# Shaping a minibinder against a DNA repair methyltransferase

The target surface covered by this binder combines an arginine-rich helix, a short stretch of strand, and nearby loops and helices bearing aromatic and aliphatic side chains. It belongs to methylated-DNA--protein-cysteine methyltransferase from Bacteroidota.

Target sequence: MLATAHYLSPFGCFCIQGSTKGIRKVQLVDTKPCPAGPIAPVLKDCVVQLDEYFKGQRQDFDLKLDWEGATDFHKAVWSALLEIPYGHTTSYLKIAEKLGDPKSIRAVGQANRRNPVAIIVPCHRVIAKNGDLQGYFYGLDMKRRLLELENPRSFARQGSLF

Starting binder, 92 residues: MSEEQRRKKEAALRFIDSILDELAPLAGDEDQSAAIERLEDLLDEAEEMVMDTFGLSEEESAFMVMNIGQYAMLRSRLRLLRIIRREVEAGN

A model of the two together, with the target as the first chain:
């Protein structure tokens, strides 16, 4: 049985879903106000760890993930995302190469977009190799803020890193 | 802008508009799972059309739509797609 909780972060309201099998979803919601209420025991660790992360007190998550229903390829991409260290970034090409198929960049990007567990599976740590976030998409504000949270100097030279 | 690029841009915008027309009515539904899966498939095609129109690399095009997946609700995802539509229309 899936439990649901919400966490109001500095960057928005997150909806969290999971069970004893693990965390299944962490995604933004636009619901205002961010729902409050008791947090099911199975989700308490996730909420605590997210709170610690956003306060700059945690760099790594120790949570079980439940990817039931995902394809083997999606799981492979998300597993590669989990290997990107806090405060570091990589490119879609490097992930595709790590998975043994450098021609799969678009498929990797599509899998990255379909990541159901934001923050914990760090899809925000994948950037274009030129490092420029601003050329195509101003709606990337949360990604930029997450990268700045993890590495405060990441955009001191606007687009100079990775 | 060449006439060919203009035609491609107009086709991409019509395709994005067709996505919005198909899925916006579903944003109030209680169960949005199928609509979100449908949106994901349509975004793959829209990305390809925009890439072809502007000569974007695969990384640039994948990067453009990436943030949509962070939102749980269809309404929020479609709001971001409308932002992308404005960027495509402006030639950005």
């Amino acid at each position: 049985m899936l439990a649901t909780a919400h966490y109001l972060s500095p960057f928005g309201c997150f909806c969290i879903q999971g069970s004893t099998k693990g965390i299944r979803k962490v995604q933004l919601v636009d619901t205002k106000p961010c729902p409050a209420g008791p947090i099911a025991p199975v989700l308490k660790d996730c909420v605590v760890q997210l709170d610690e992360y956003f306060k700059g007190q945690r760099q790594d998550f120790d949570l079980k993930l439940d990817w039931e229903g995902a394809t083997d390829f999606h799981k492979a991409v998300w597993s590669a995302l989990l290997e990107i260290p806090y405060g570091h970034t990589t490119s879609y090409l490097k992930i595709a190469e790590k998975l043994g198929d450098p021609k799969s960049i678009r498929a990797v990007g599509q899998a990255n977009r379909r990541n159901p567990v934001a923050i914990i599976v760090p899809c925000h740590r994948v950037i274009a190799k030129n490092g420029d976030l601003q050329g195509y998409f101003y709606g990337l504000d949360m990604k930029r803020r997450l990268l700045e949270l993890e590495n405060p100097r990441s955009f001191a030279r606007q687009g100079s890193l990775f | 802008m060449s006439e060919e690029q203009r035609r491609k841009k107009e086709a991409a915008l019509r395709f994005i508009d067709s996505i919005l027309d198909e899925l916006a009515p579903l944003a109030g539904d209680e169960d949005q799972s199928a609509a979100i899966e449908r949106l994901e498939d349509l975004l793959d095609e829209a990305e390809e059309m925009v890439m072809d129109t502007f000569g974007l690399s695969e990384e640039e095009s994948a990067f453009m739509v990436m943030n949509i997946g962070q939102y749980a609700m269809l309404r929020s995802r479609l709001r971001l797609l409308r932002i992308i539509r404005r960027e495509v229309e402006a030639g950005n």

All structures and outcomes here are computed rather than measured, with each effect judged by comparing predicted interfaces. Each step tests a mutation against the working design, the best variant so far.

## Step 1: A72Q

Q: Binder Ala72, in a loop, rests on target Gln27 and shares a backbone hydrogen bond with Leu28. What does glutamine do here?

A: Predicted affinity falls sharply, and alanine stays. No reliable complex emerges, perhaps because a longer side chain crowds the backbone pairing.

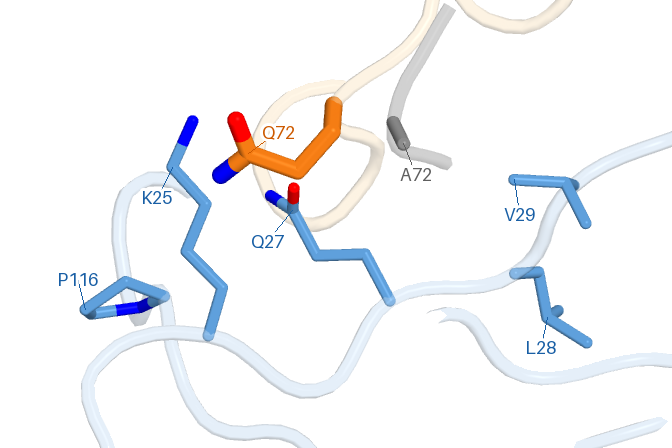
A72Q near target Gln27 and Leu28, with the old side chain gray, the new one orange and target residues blue. Dashes in these pictures mark polar contacts in a single prediction; some don't hold up in repeat predictions, and the text doesn't count them.

## Step 2: M66K

Q: Met66, on binder helix 3, lies against target Lys143. How does lysine compare?

A: It is predicted to impair binding severely and is dropped. The binder's placement becomes uncertain. A partly buried positive charge beside the target's lysine is probably costly.

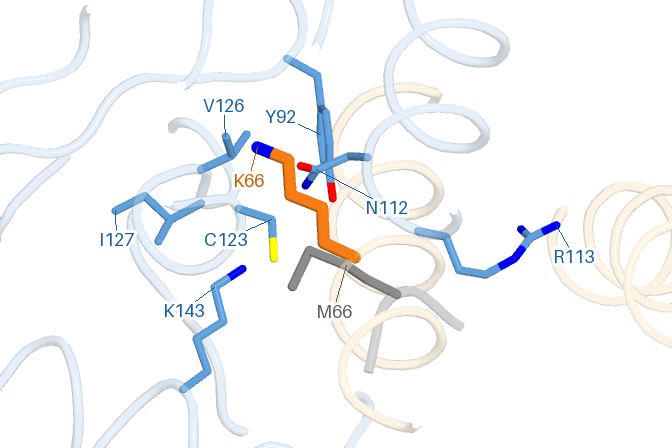
M66K with target Tyr92, Cys123 and Lys143.

## Step 3: E60L

Q: Glu60, on binder helix 3, only grazes target Tyr136. What if it becomes leucine?

A: Predicted affinity drops steeply, so glutamate remains. The variant has no dependable pose, which the faint original contact does not explain.

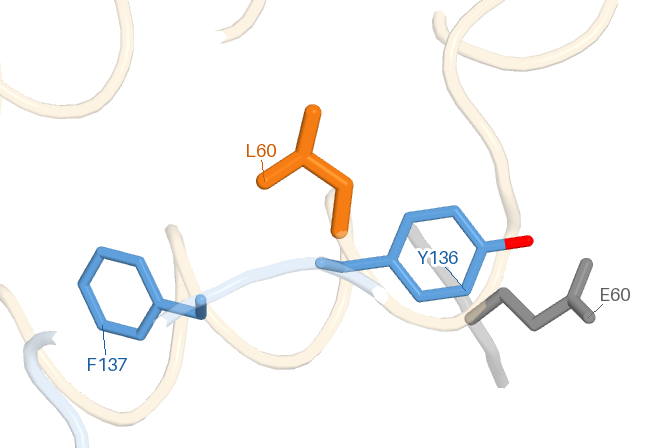
E60L beside target Tyr136 and Phe137.

## Step 4: E47A

Q: Glu47, on binder helix 2, forms a salt bridge with target Arg113. What follows from trimming it to alanine?

A: A large fall in predicted affinity rules the mutation out. The binder is no longer placed with confidence, suggesting that the charge pair helps anchor it.

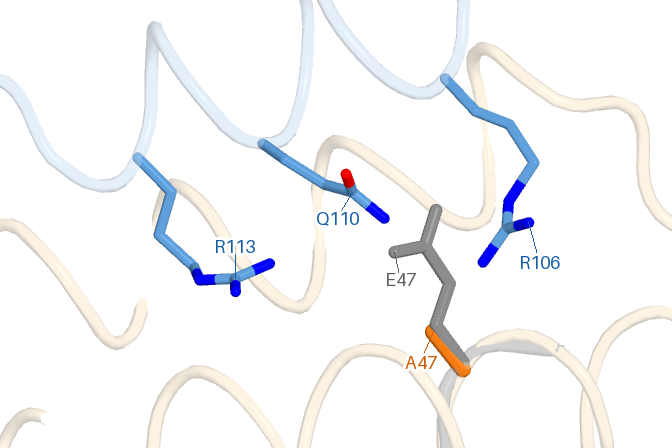
E47A facing target Arg106, Gln110 and Arg113.

## Step 5: F63W

Q: Phe63, on binder helix 3, sits among target Tyr92, Leu133, Leu140 and Lys143. How does tryptophan fare?

A: Predicted affinity hardly moves, and the working design is unchanged. The larger ring touches target Gln134 and Leu140, apparently trading one set of contacts for a comparable one.

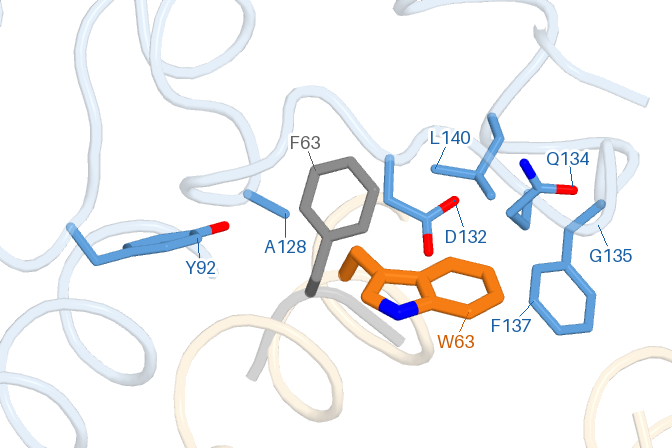
F63W with target Tyr92, Gln134 and Leu140.

## Step 6: E40W

Q: Glu40, on binder helix 2, engages target Arg113 and Arg114 through salt bridges and backbone hydrogen bonds, and also leans on Arg114. What does tryptophan change?

A: The mutation is predicted to impair binding greatly and is set aside. No convincing pose remains, plausibly because a bulky neutral ring cannot replace the charge pairing.

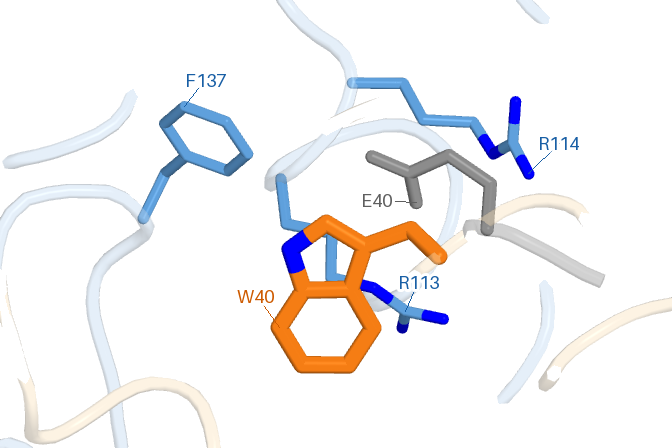
E40W with target Arg113, Arg114 and Phe137.

## Step 7: Q70D

Q: Gln70, on binder helix 3, hydrogen-bonds to target Leu28, backbone to backbone. What is the effect of aspartate?

A: Predicted affinity falls a long way, and glutamine is retained. The bound arrangement is uncertain. Aspartate is a poor helix former and may disturb the geometry of the backbone bond.

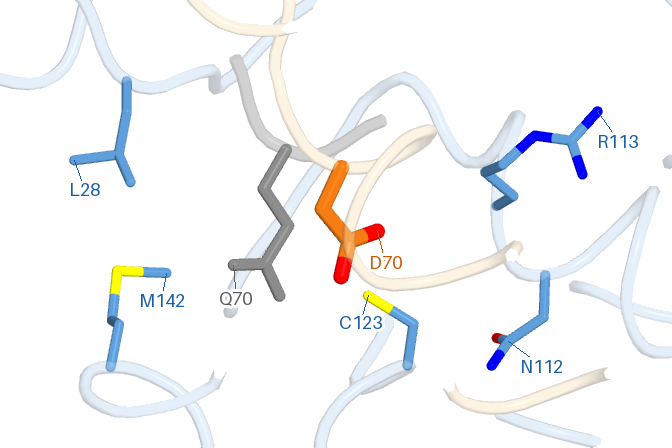
Q70D near target Leu28, Cys123 and Met142.

## Step 8: N67G

Q: Asn67, on binder helix 3, hydrogen-bonds to the backbone of target Gly139 and touches Leu140. What happens with glycine?

A: Predicted affinity rises, and N67G joins the working design. Glycine merely brushes target Tyr138 and Gly139, so its contacts do not explain the gain. Removing the side chain may let the helix settle more comfortably.

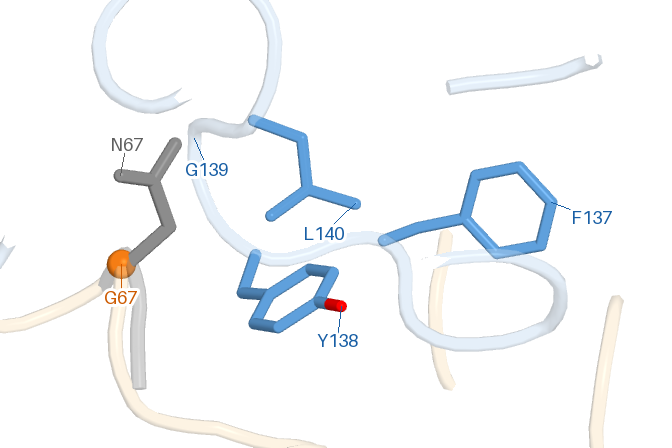
N67G beside target Tyr138, Gly139 and Leu140.

## Step 9: Q70L

Q: Binder Gln70 now contacts target Met142 while keeping its backbone bond to Leu28. How does leucine do?

A: Leucine is predicted to impair binding badly, so glutamine stays. As with aspartate, no trustworthy pose results. The site may need glutamine's combination of length and neutral polarity.

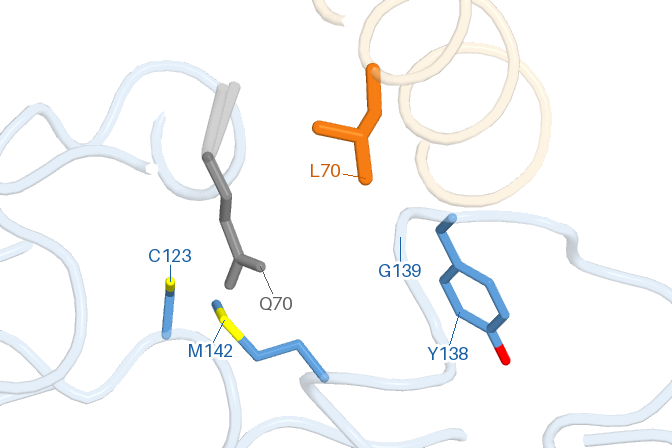
Q70L with target Cys123, Tyr138 and Met142.

## Step 10: E40W

Q: With N67G in place, binder Glu40 still pairs with target Arg113 and Arg114. What does tryptophan do in this background?

A: Predicted affinity again plunges, and the mutation is discarded. The complex cannot be modelled confidently, consistent with a need for negative charge here.

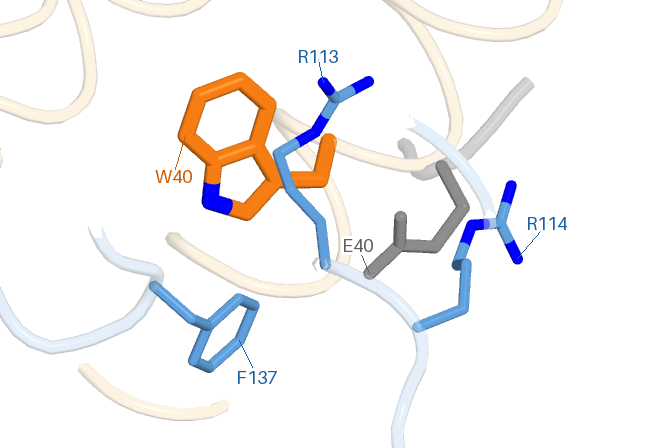
E40W beside target Arg113 and Arg114.

## Step 11: M66W

Q: Binder Met66 still rests against target Lys143. What if tryptophan takes its place?

A: This mutation is predicted to improve binding and is carried forward with N67G. The indole reaches target Cys123, His124, Leu140, Met142 and Lys143, although binder Phe63 loses touch with target Tyr92. A large uncharged ring probably fills this pocket better than methionine, without the charge penalty of lysine.

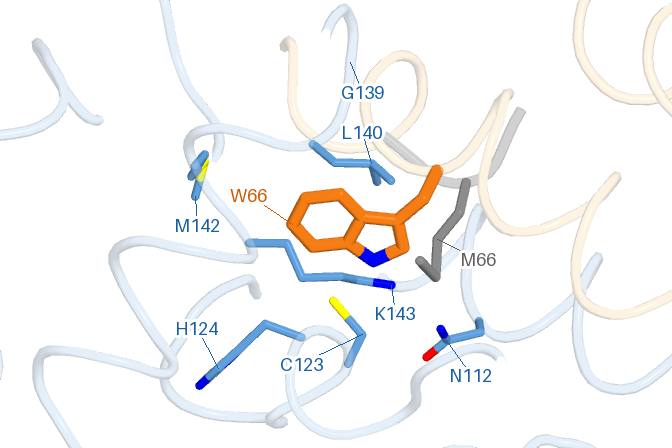
M66W among target Cys123, His124, Met142 and Lys143.

## Step 12: Y71P

Q: Tyr71, in the binder loop after helix 3, lies on target Leu28. How does proline compare?

A: Predicted affinity is far lower, so tyrosine is kept. No clear pose is found. Proline removes the aromatic surface and may distort the backbone between binder Gln70 and Ala72, which both bond to the target strand.

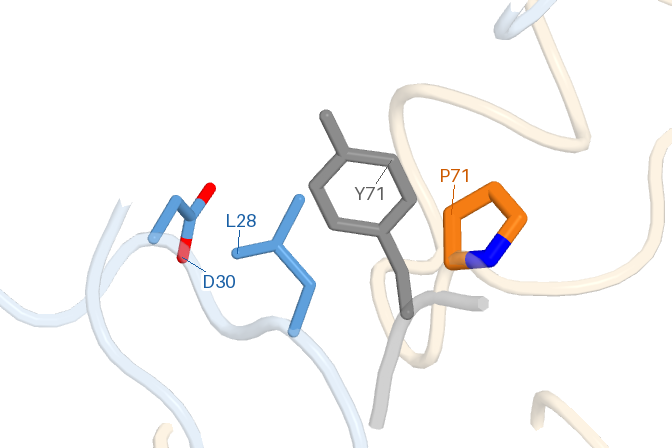
Y71P near target Leu28 and Asp30.

## Step 13: G69T

Q: Gly69, on binder helix 3, makes only glancing contact with target Gln27, Arg113 and Asn115. What does threonine bring?

A: It brings a steep fall in predicted affinity and is not adopted. The binder has no well-defined placement, possibly because a branched side chain does not fit so close to the target.

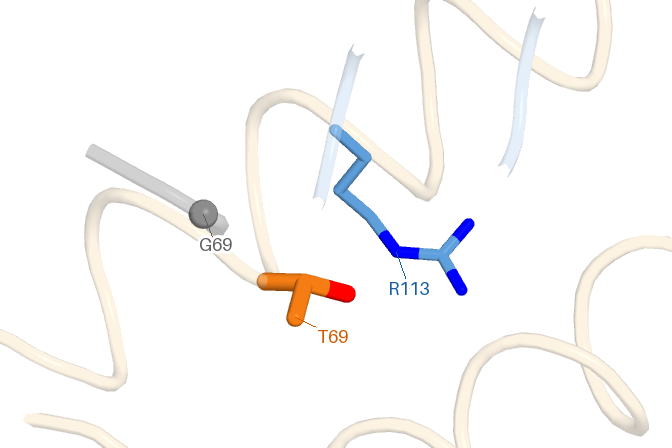
G69T next to target Arg113.

## Step 14: E60L

Q: Binder Glu60 now skims target Ala128 and Asn130. How does leucine fare alongside M66W/N67G?

A: Once more it is predicted to impair binding heavily, and glutamate stays. Leucine meets target Phe137, but binder Glu40 loses its salt bridge to target Arg114. Binder Glu59 also gives up its packing against target Tyr92 and its bond to the Leu93 backbone. The hydrophobic side chain may draw the binder out of position.

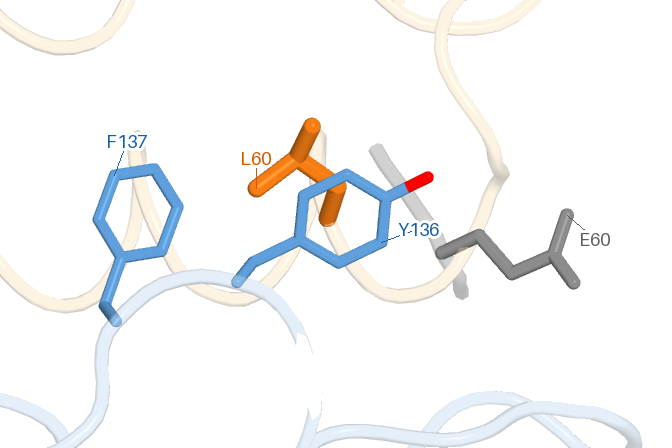
E60L with target Tyr136 and Phe137.

## Step 15: F63D

Q: Binder Phe63 now touches target Ile127, Ala128, Leu140 and Lys143. What happens with aspartate?

A: Predicted affinity rises greatly, and the working design becomes F63D/M66W/N67G. Aspartate forms a salt bridge with target Lys143, hydrogen-bonds to Tyr92 and the Ala128 backbone, and nestles against Tyr92 and Leu140. It likely satisfies polar groups that an aromatic ring mostly just covers.

Elsewhere, binder Asp44 gains a hydrogen bond to target Gln110, and binder Glu59 gains one to the backbone of target Tyr92. Binder Glu40 loses its backbone hydrogen bonds, and binder Leu43 leaves target Arg113.

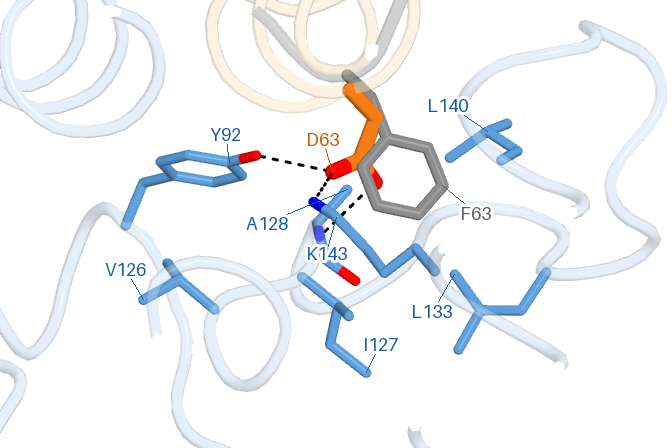
F63D among target Tyr92, Ala128, Leu140 and Lys143.

## Step 16: E40D

Q: Binder Glu40 retains salt bridges to target Arg113 and Arg114 and lies along the latter. What does the shorter aspartate do?

A: Predicted affinity is essentially level, so glutamate remains. Aspartate keeps those contacts, while binder Leu43 regains target Arg113 and binder Asp44 pairs with target Arg114. Charge seems to matter more here than exact length.

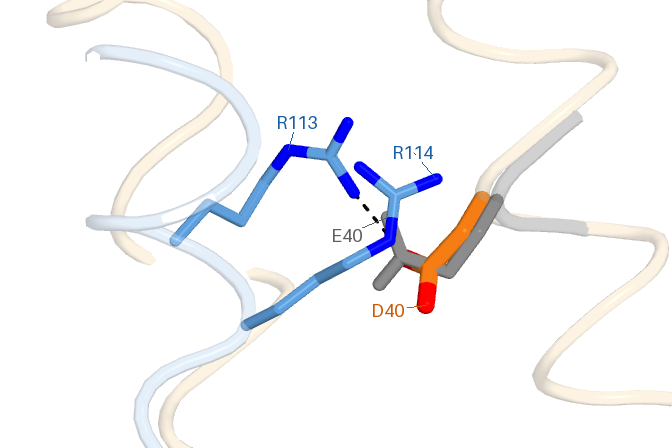
E40D facing target Arg113 and Arg114.

## Step 17: E47K

Q: Binder Glu47 still forms its salt bridge with target Arg113. What comes of a switch to lysine?

A: The reversal is predicted to impair binding severely and is rejected. As with alanine, there is no reliable pose. Both mutations remove the acid, the likely cause, and lysine may add repulsion.

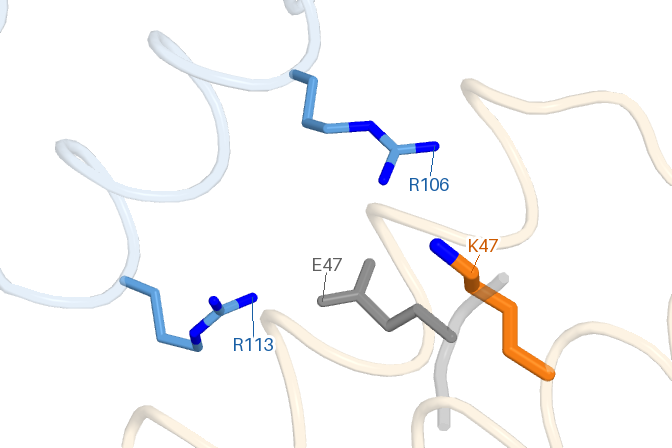
E47K near target Arg106 and Arg113.

## Step 18: D63Y

Q: Binder Asp63 makes polar contacts with target Tyr92, Ala128 and Lys143 and touches Leu140. How does tyrosine compare?

A: Predicted affinity falls sharply, and aspartate stays. The ring contacts target Tyr92, Ile127, Leu133, Leu140 and Lys143, but makes none of aspartate's polar bonds. That loss apparently outweighs both the packing and the contacts gained by binder Leu43, Asp44 and Glu60.

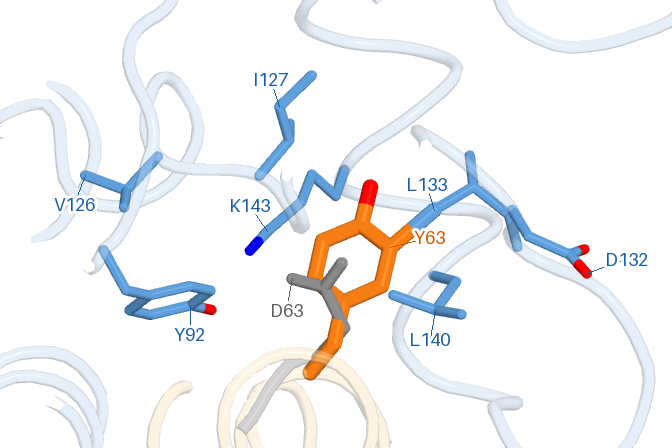
D63Y with target Tyr92, Ile127, Leu133 and Lys143.

## The final design: F63D/M66W/N67G

The best design overall has a far higher predicted affinity than the start.

Final sequence: MSEEQRRKKEAALRFIDSILDELAPLAGDEDQSAAIERLEDLLDEAEEMVMDTFGLSEEESADMVWGIGQYAMLRSRLRLLRIIRREVEAGN

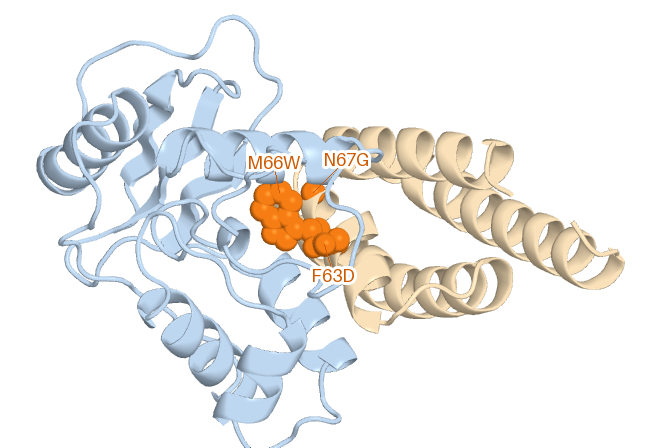
The final complex, with the target pale blue, the binder pale orange and the F63D/M66W/N67G positions as orange spheres.

## What this target wants from a binder

The predictions favor an acidic face on binder helix 2, where Glu40, Asp44, Glu47 and Glu48 meet the patch formed by target Arg106, Arg113 and Arg114. Either acid serves at position 40, whereas removing the negative charge at 40 or 47 is heavily penalized.

On binder helix 3, they favor aspartate over an aromatic ring at 63, facing target Tyr92 and Lys143. Position 66 suits a large uncharged ring, and 67 and 69 suit glycine. Binder Glu59 bonds to target backbone, and its neighbor Glu60 is best kept despite its scant contacts.

Along the target strand, binder Gln70 and Ala72 supply backbone bonds to target Leu28, with binder Tyr71 covering that residue. The predictions argue against aspartate or leucine at binder position 70, proline at 71, added bulk at 69 or 72, lysine at 66 and leucine at 60.